Scientist: The target is aconitate hydratase A from a Desulfobacteraceae bacterium.

Target sequence: MRAVLAQSFERIHRSNLVGMGILPLEFTSGQSRESLGLDGYERYDIEIPSDLVPRAVLTVRAVCDDGQEKSFQVRCRIDSDIELAYYRNGGILPYVVRTKLGWN

Starting binder sequence: RHHEFPVYIFDDDNALVEFILESFVELVKSLFRNSPDKEDFKILAYAYLDYFAEYYGKDSEYWRLLEEVVEEVLEEIDEEQ

A model of the two together, with the target as the first chain:
Amino acid sequence: MRAVLAQSFERIHRSNLVGMGILPLEFTSGQSRESLGLDGYERYDIEIPSDLVPRAVLTVRAVCDDGQEKSFQVRCRIDSDIELAYYRNGGILPYVVRTKLGWN
Amino acid sequence: RHHEFPVYIFDDDNALVEFILESFVELVKSLFRNSPDKEDFKILAYAYLDYFAEYYGKDSEYWRLLEEVVEEVLEEIDEEQ
Repeated sequence: MRAVLAQSFERIHRSNLVGMGILPLEFTSGQSRESLGLDGYERYDIEIPSDLVPRAVLTVRAVCDDGQEKSFQVRCRIDSDIELAYYRNGGILPYVVRTKLGWN
Repeated sequence: RHHEFPVYIFDDDNALVEFILESFVELVKSLFRNSPDKEDFKILAYAYLDYFAEYYGKDSEYWRLLEEVVEEVLEEIDEEQ
């Protein structure tokens, strides 16, 4: 599973990510890659609750190469229950395959 | 088993668009490799395109690029038969 973290999303970019099963995340509280000192090469750990709701606030833990850890909050930019269903199936294509071909 | 959660940070919309297109190509090829019936694959692929059309309209630059990917994969399926 993959995620994208950004300051904001154009609507089309966010919808494409959700449709492909990629988790869109926004910085909160005026934070940014620069203010948090992130270079993009950190290892990330995000705990995603089983009861995830649209626009939930999540905690990200970034582990730098030198062993430093940074913890910060982001907003999950899944904006509706249908988008959440697509995400949980890994995107719209896997969702349709399961519901149309796999008949649960 | 332990895995890092891949997080990609984008400051540049052009880089994000390229990431989206590459990710879509991988997703469509994965659907093809799972070998649904060719007719079912076509129906599912165009259902996906319709999802984006409802959000953006068929005039969207992104929708057109996604459509081209689907059509290329469909051509590859025909050539393998």

All structures and binding effects here are inferred by computation rather than observed.

What happens with F19I and E26D in the binder?

Colleague: The pair is predicted to be severely damaging, leaving no reliable bound arrangement. F19, on the binder's first helix, rests against target V4, L17 and I22, while E26 only grazes target R2. A smaller, branched isoleucine may fill that hydrophobic patch poorly, though the two swaps aren't separated.

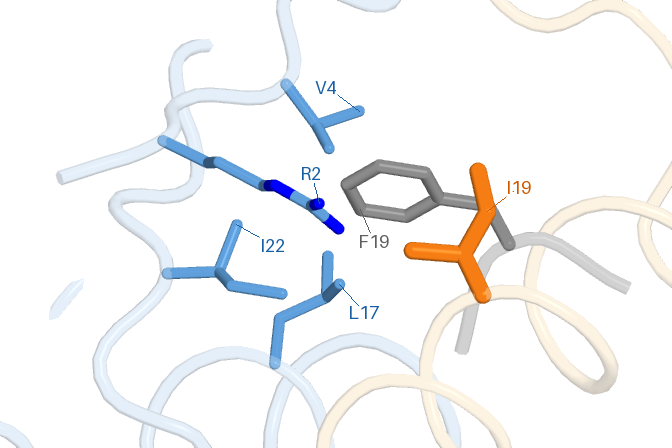
The F19I site with target R2, V4, L17 and I22, showing the old side chain in gray, the new in orange and target residues in blue. Throughout, dashed lines are the polar contacts of just the one model drawn; the text goes by what most predictions agree on, which may be fewer bonds.

Scientist: How about P6E and V7L?

Colleague: Together they are predicted to be beneficial, and this variant becomes the template. Both lie in the binder's second strand, which pairs with a target strand. Proline has no backbone NH to donate; E6 keeps the backbone hydrogen bonding to target A3 and extends it to M1. The longer L7 touches target A3 and L5 as well as Y44. Either change could explain the gain.

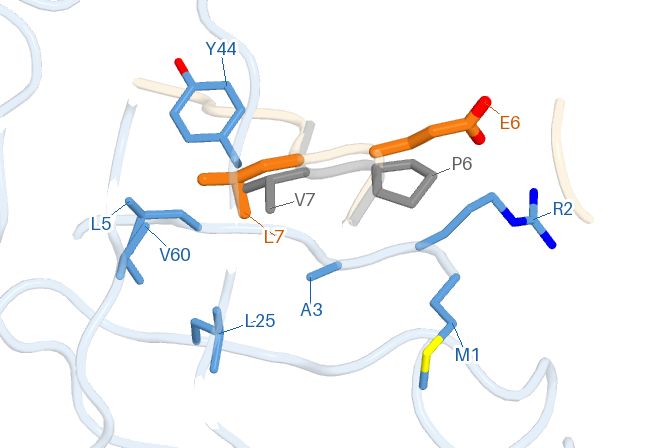
V7L and P6E amid target M1, R2, A3, L5, L25, Y44 and V60.

Scientist: What do Y8R, I20T and A47D do?

Colleague: They are predicted to be very harmful, and no dependable complex emerges. In the template, Y8 pairs with the target strand and leans on target R2, I20 fits against target H13, N16, L17 and M20, and A47 skims target L93. Polar or charged groups may be costly near those greasy side chains, but I can't single out a cause.

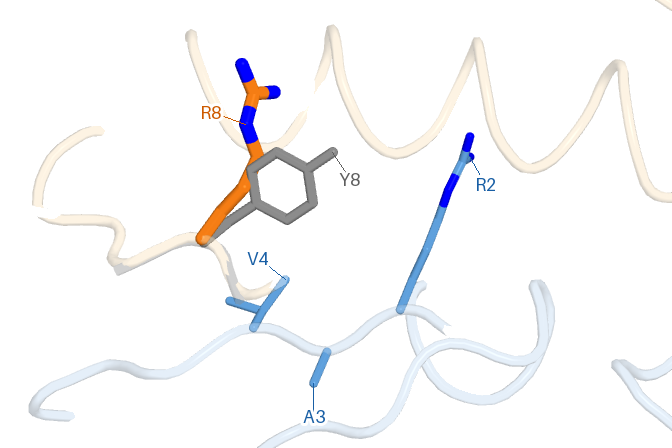
Y8R beside target R2, A3 and V4.

Scientist: And R1Q with E4P, in the binder's first strand?

Colleague: That variant is predicted to be neutral. Q1 keeps the backbone hydrogen bond to target I48, which needs no particular side chain. P4, like the glutamate before it, hardly meets the target.

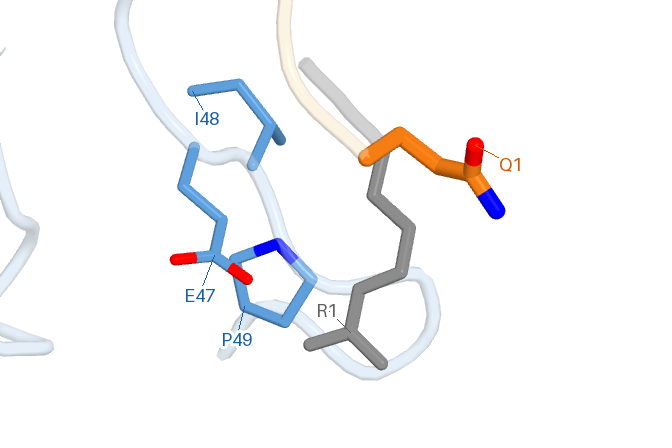
R1Q near target E47, I48 and P49.

Scientist: What about E6R, I20E and Y55R?

Colleague: The combination is predicted to be deleterious. R6 preserves the strand pairing but stops packing on target R2, perhaps through charge repulsion. E20 hydrogen-bonds to target H13 and N16 but gives up hydrophobic contact with L17. R55 reaches target S15, where the tyrosine only brushed target Y86. The new polar contacts apparently don't repay what the variant loses.

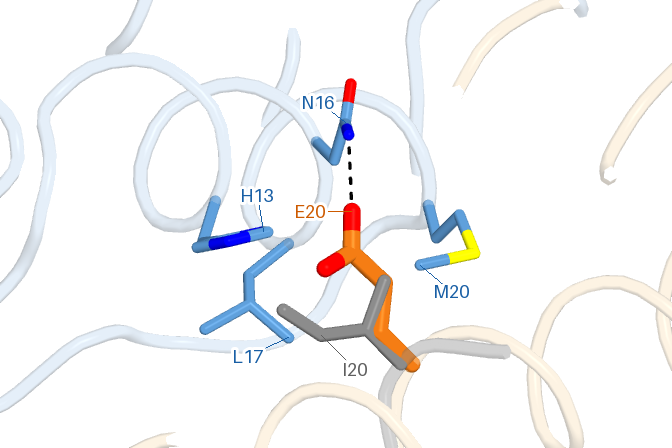
I20E with target H13, N16, L17 and M20.

Scientist: Does anything change with Y8W and Y51L?

Colleague: Little does; they are predicted to be tolerated. W8 lies against target R2 and pairs with A3 and L5, just as tyrosine does. On the binder's second helix, L51 trades target Y86 for V96 while keeping I92, so a nonaromatic hydrophobe seems adequate there.

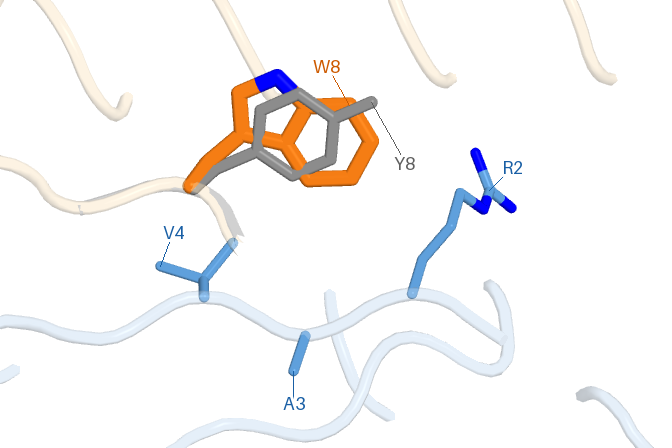
Y8W alongside target R2, A3 and V4.

Scientist: How do L7V, V17K and L66N fare?

Colleague: They are predicted to be harmless, with no real gain. V7 retreats from target A3 and L5, keeping Y44, and K17 largely lets go of target H13. N66, on the binder's third helix, adds a hydrogen bond to target N16. Losses and gains may cancel, or leucine at binder position 7 may matter little.

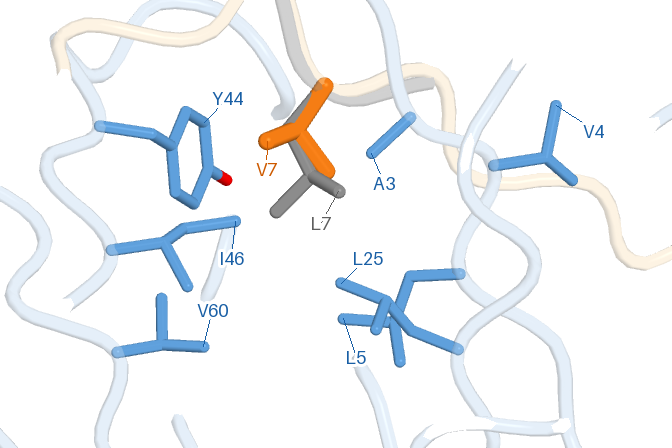
L7V among target A3, V4, L5, L25, Y44, I46 and V60.

Scientist: Suppose Y51L is paired with F5L?

Colleague: The effect is predicted to be neutral. In the loop between the binder's strands, L5 loses phenylalanine's contacts with target R2, L23 and I48, but picks up Y44 and D45 and retains the backbone bond to Y44. Binder L51 again meets target I92 and V96. Leucine appears to supply enough hydrophobic surface at both sites.

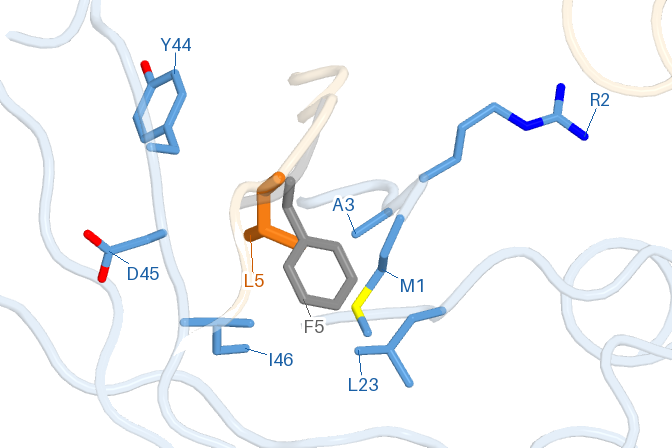
F5L with target M1, R2, A3, L23, Y44, D45 and I46.

Scientist: What comes of E4Q and F24Q?

Colleague: These swaps are predicted to be tolerated, leaving the template in place. Binder position 4 stays marginal. Q24, on the first helix, still lies against target M20, and its amide hydrogen-bonds to target N16, which may make up for the missing ring.

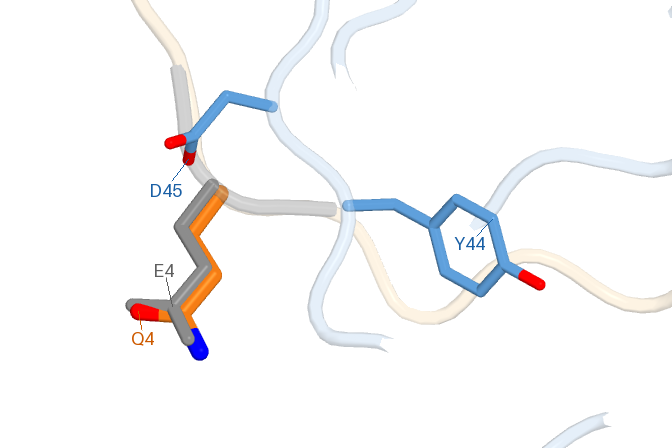
E4Q next to target Y44 and D45.

Scientist: And Y8R together with I9V?

Colleague: That pair is predicted to be harmless, though no improvement. R8 leaves target R2 but keeps its backbone pairing with A3 and L5. The shorter V9 still touches target L5, F27 and R33, losing L38 and a backbone hydrogen bond to R33. Since arginine is accepted here, the earlier collapse with Y8R more likely involves I20T or A47D.

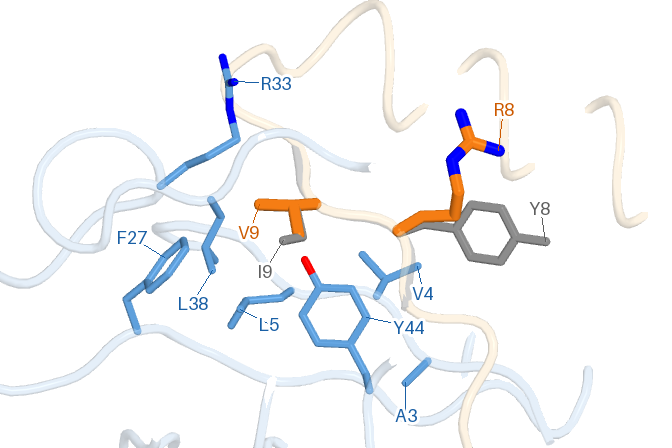
I9V and Y8R with target A3, V4, L5, F27, R33, L38 and Y44.

Scientist: What is the outcome of H2P and L7I?

Colleague: It is predicted to be neutral. P2 gives up histidine's hydrogen bond to target D45 and its packing on D45 and E47, and binder R1 unpairs from target I48. I7 exchanges target A3 for I46, keeping L5 and Y44. The binder's N-terminal tip seems to contribute little.

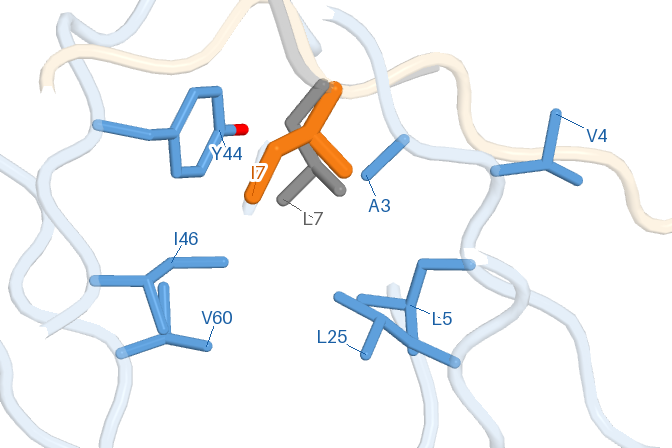
L7I surrounded by target A3, V4, L5, L25, Y44, I46 and V60.

Scientist: What if L7I comes with L31I and Y62W?

Colleague: This set is predicted to be tolerated, without an advantage. I7 makes the same exchange, and I31 takes over leucine's contact with target L93. W62, on the binder's third helix, holds target I12 but loses H13. Each site remains hydrophobic, which may be why so little changes.

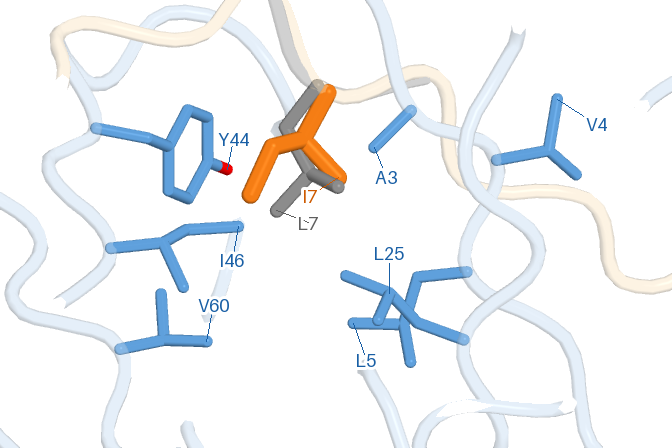
L7I against target A3, V4, L5, L25, Y44, I46 and V60.

Scientist: How about R1N, E4P and F19V?

Colleague: They are predicted to be strongly deleterious, with no credible binding mode. E4P has already been tolerated, and R1 bonds to target I48 through its backbone. Suspicion therefore falls on F19V: both variants that put a smaller, branched residue on the target's V4, L17 and I22 patch lose the complex, although neither isolates that swap.

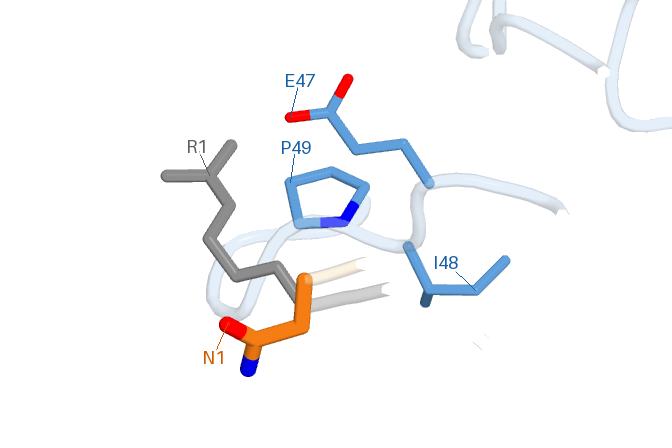
R1N close to target E47, I48 and P49.

Scientist: What do D11Q, S23Q and L27F give?

Colleague: The variant is predicted to be highly advantageous and becomes the template. In the loop after the binder's second strand, Q11 packs on target R33 in place of aspartate's salt bridge. On the first helix, Q23 hydrogen-bonds to target R2 and reaches I22 as well as M20. F27 settles against target M20, which leucine scarcely touched.

Elsewhere, binder Y48 gains hydrogen bonds to target N16, and binder D13 no longer sits near the like-charged target E10, though binder F19 loses target L17 and I22. Fuller packing around target M20 is a plausible reason, but the three swaps share the credit.

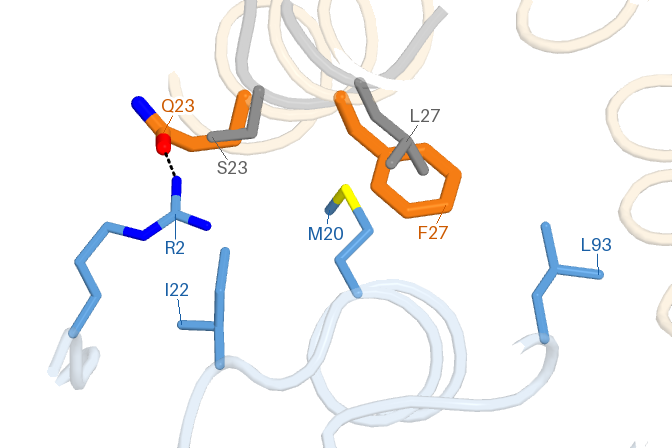
S23Q and L27F with target R2, M20, I22 and L93.

Scientist: And Y48H, Y55Q and R64K?

Colleague: A large loss: they are predicted to be damaging. Y48, on the binder's second helix, hydrogen-bonds to target N16, including its backbone, and packs on G19, I92 and L93. The shorter histidine keeps only G19. Binder Y55 has little target contact to lose and R64 has none that persists, so Y48H is the likeliest cause.

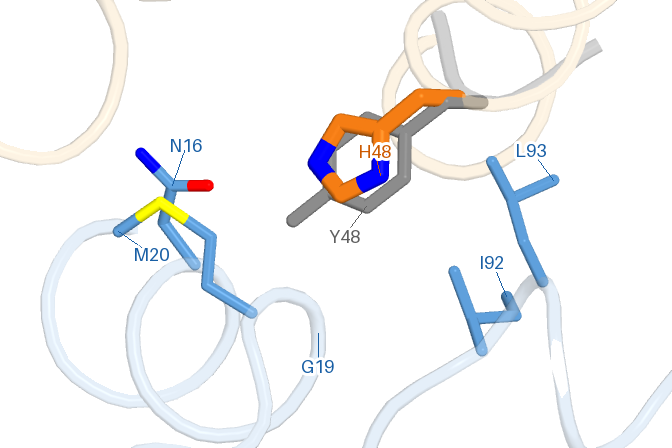
Y48H facing target N16, G19, M20, I92 and L93.

Scientist: What about Q11E and F27D?

Colleague: The two are predicted to be markedly harmful. E11 only skirts target S32, R33 and E34, losing glutamine's packing on R33. D27 forms a salt bridge with target R2 and touches L93, but leaves M20. Placing a carboxylate in such hydrophobic surroundings may cost more than the salt bridge returns, though Q11E could contribute too.

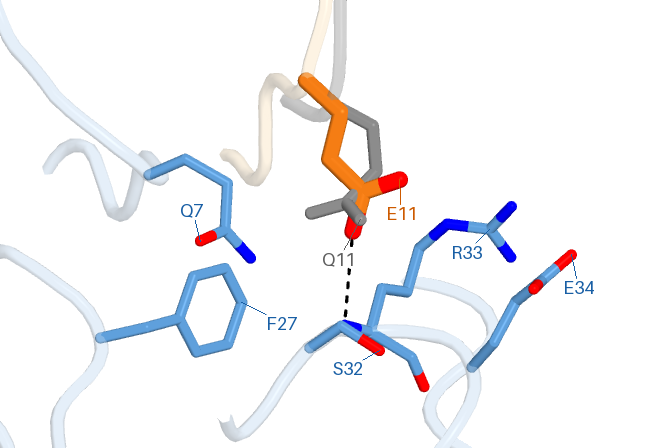
Q11E near target Q7, F27, S32, R33 and E34.

Scientist: Which design is best overall?

Colleague: The template carrying P6E, V7L, D11Q, S23Q and L27F, which is predicted to bind far better than the start, with a confidently modelled interface.

Final binder sequence: RHHEFELYIFQDDNALVEFILEQFVEFVKSLFRNSPDKEDFKILAYAYLDYFAEYYGKDSEYWRLLEEVVEEVLEEIDEEQ

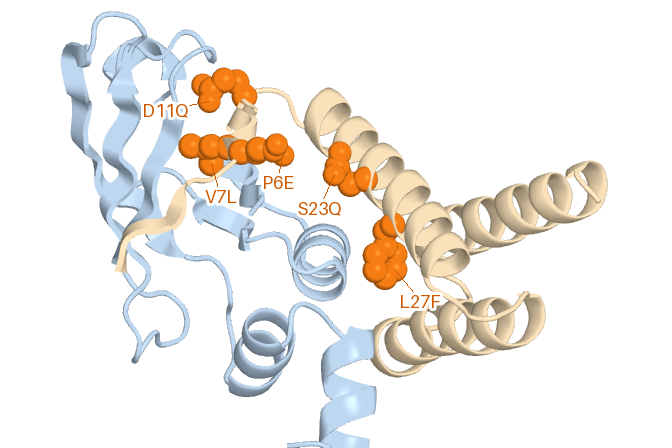
The whole final complex, with the target pale blue, the binder pale orange and side chains that differ from the start as orange spheres.

Scientist: So what does this target want from a binder?

Colleague: The predictions favor a paired strand backed by well-packed helices. Binder positions 6, 8 and 10 pair with the target backbone from M1 to L5, so position 6 suits a residue with a free NH, while position 8 accepts varied side chains. Positions 5, 7 and 9 take hydrophobes of several shapes, and glutamine at 11 packs on target R33.

On the binder's helices, the predictions favor F19 over target V4, hydrophobic I20 by target L17, Q23 reaching target R2, F27 on target M20, and Y48 spanning target N16, I92 and L93. Since swaps come in groups, these assignments are inferences. The changes to avoid are small branched residues at binder position 19, polar or acidic ones at 20, acid at 27 and a shorter ring at 48. An added hydrogen bond or salt bridge isn't expected to make up for lost hydrophobic packing at these central positions.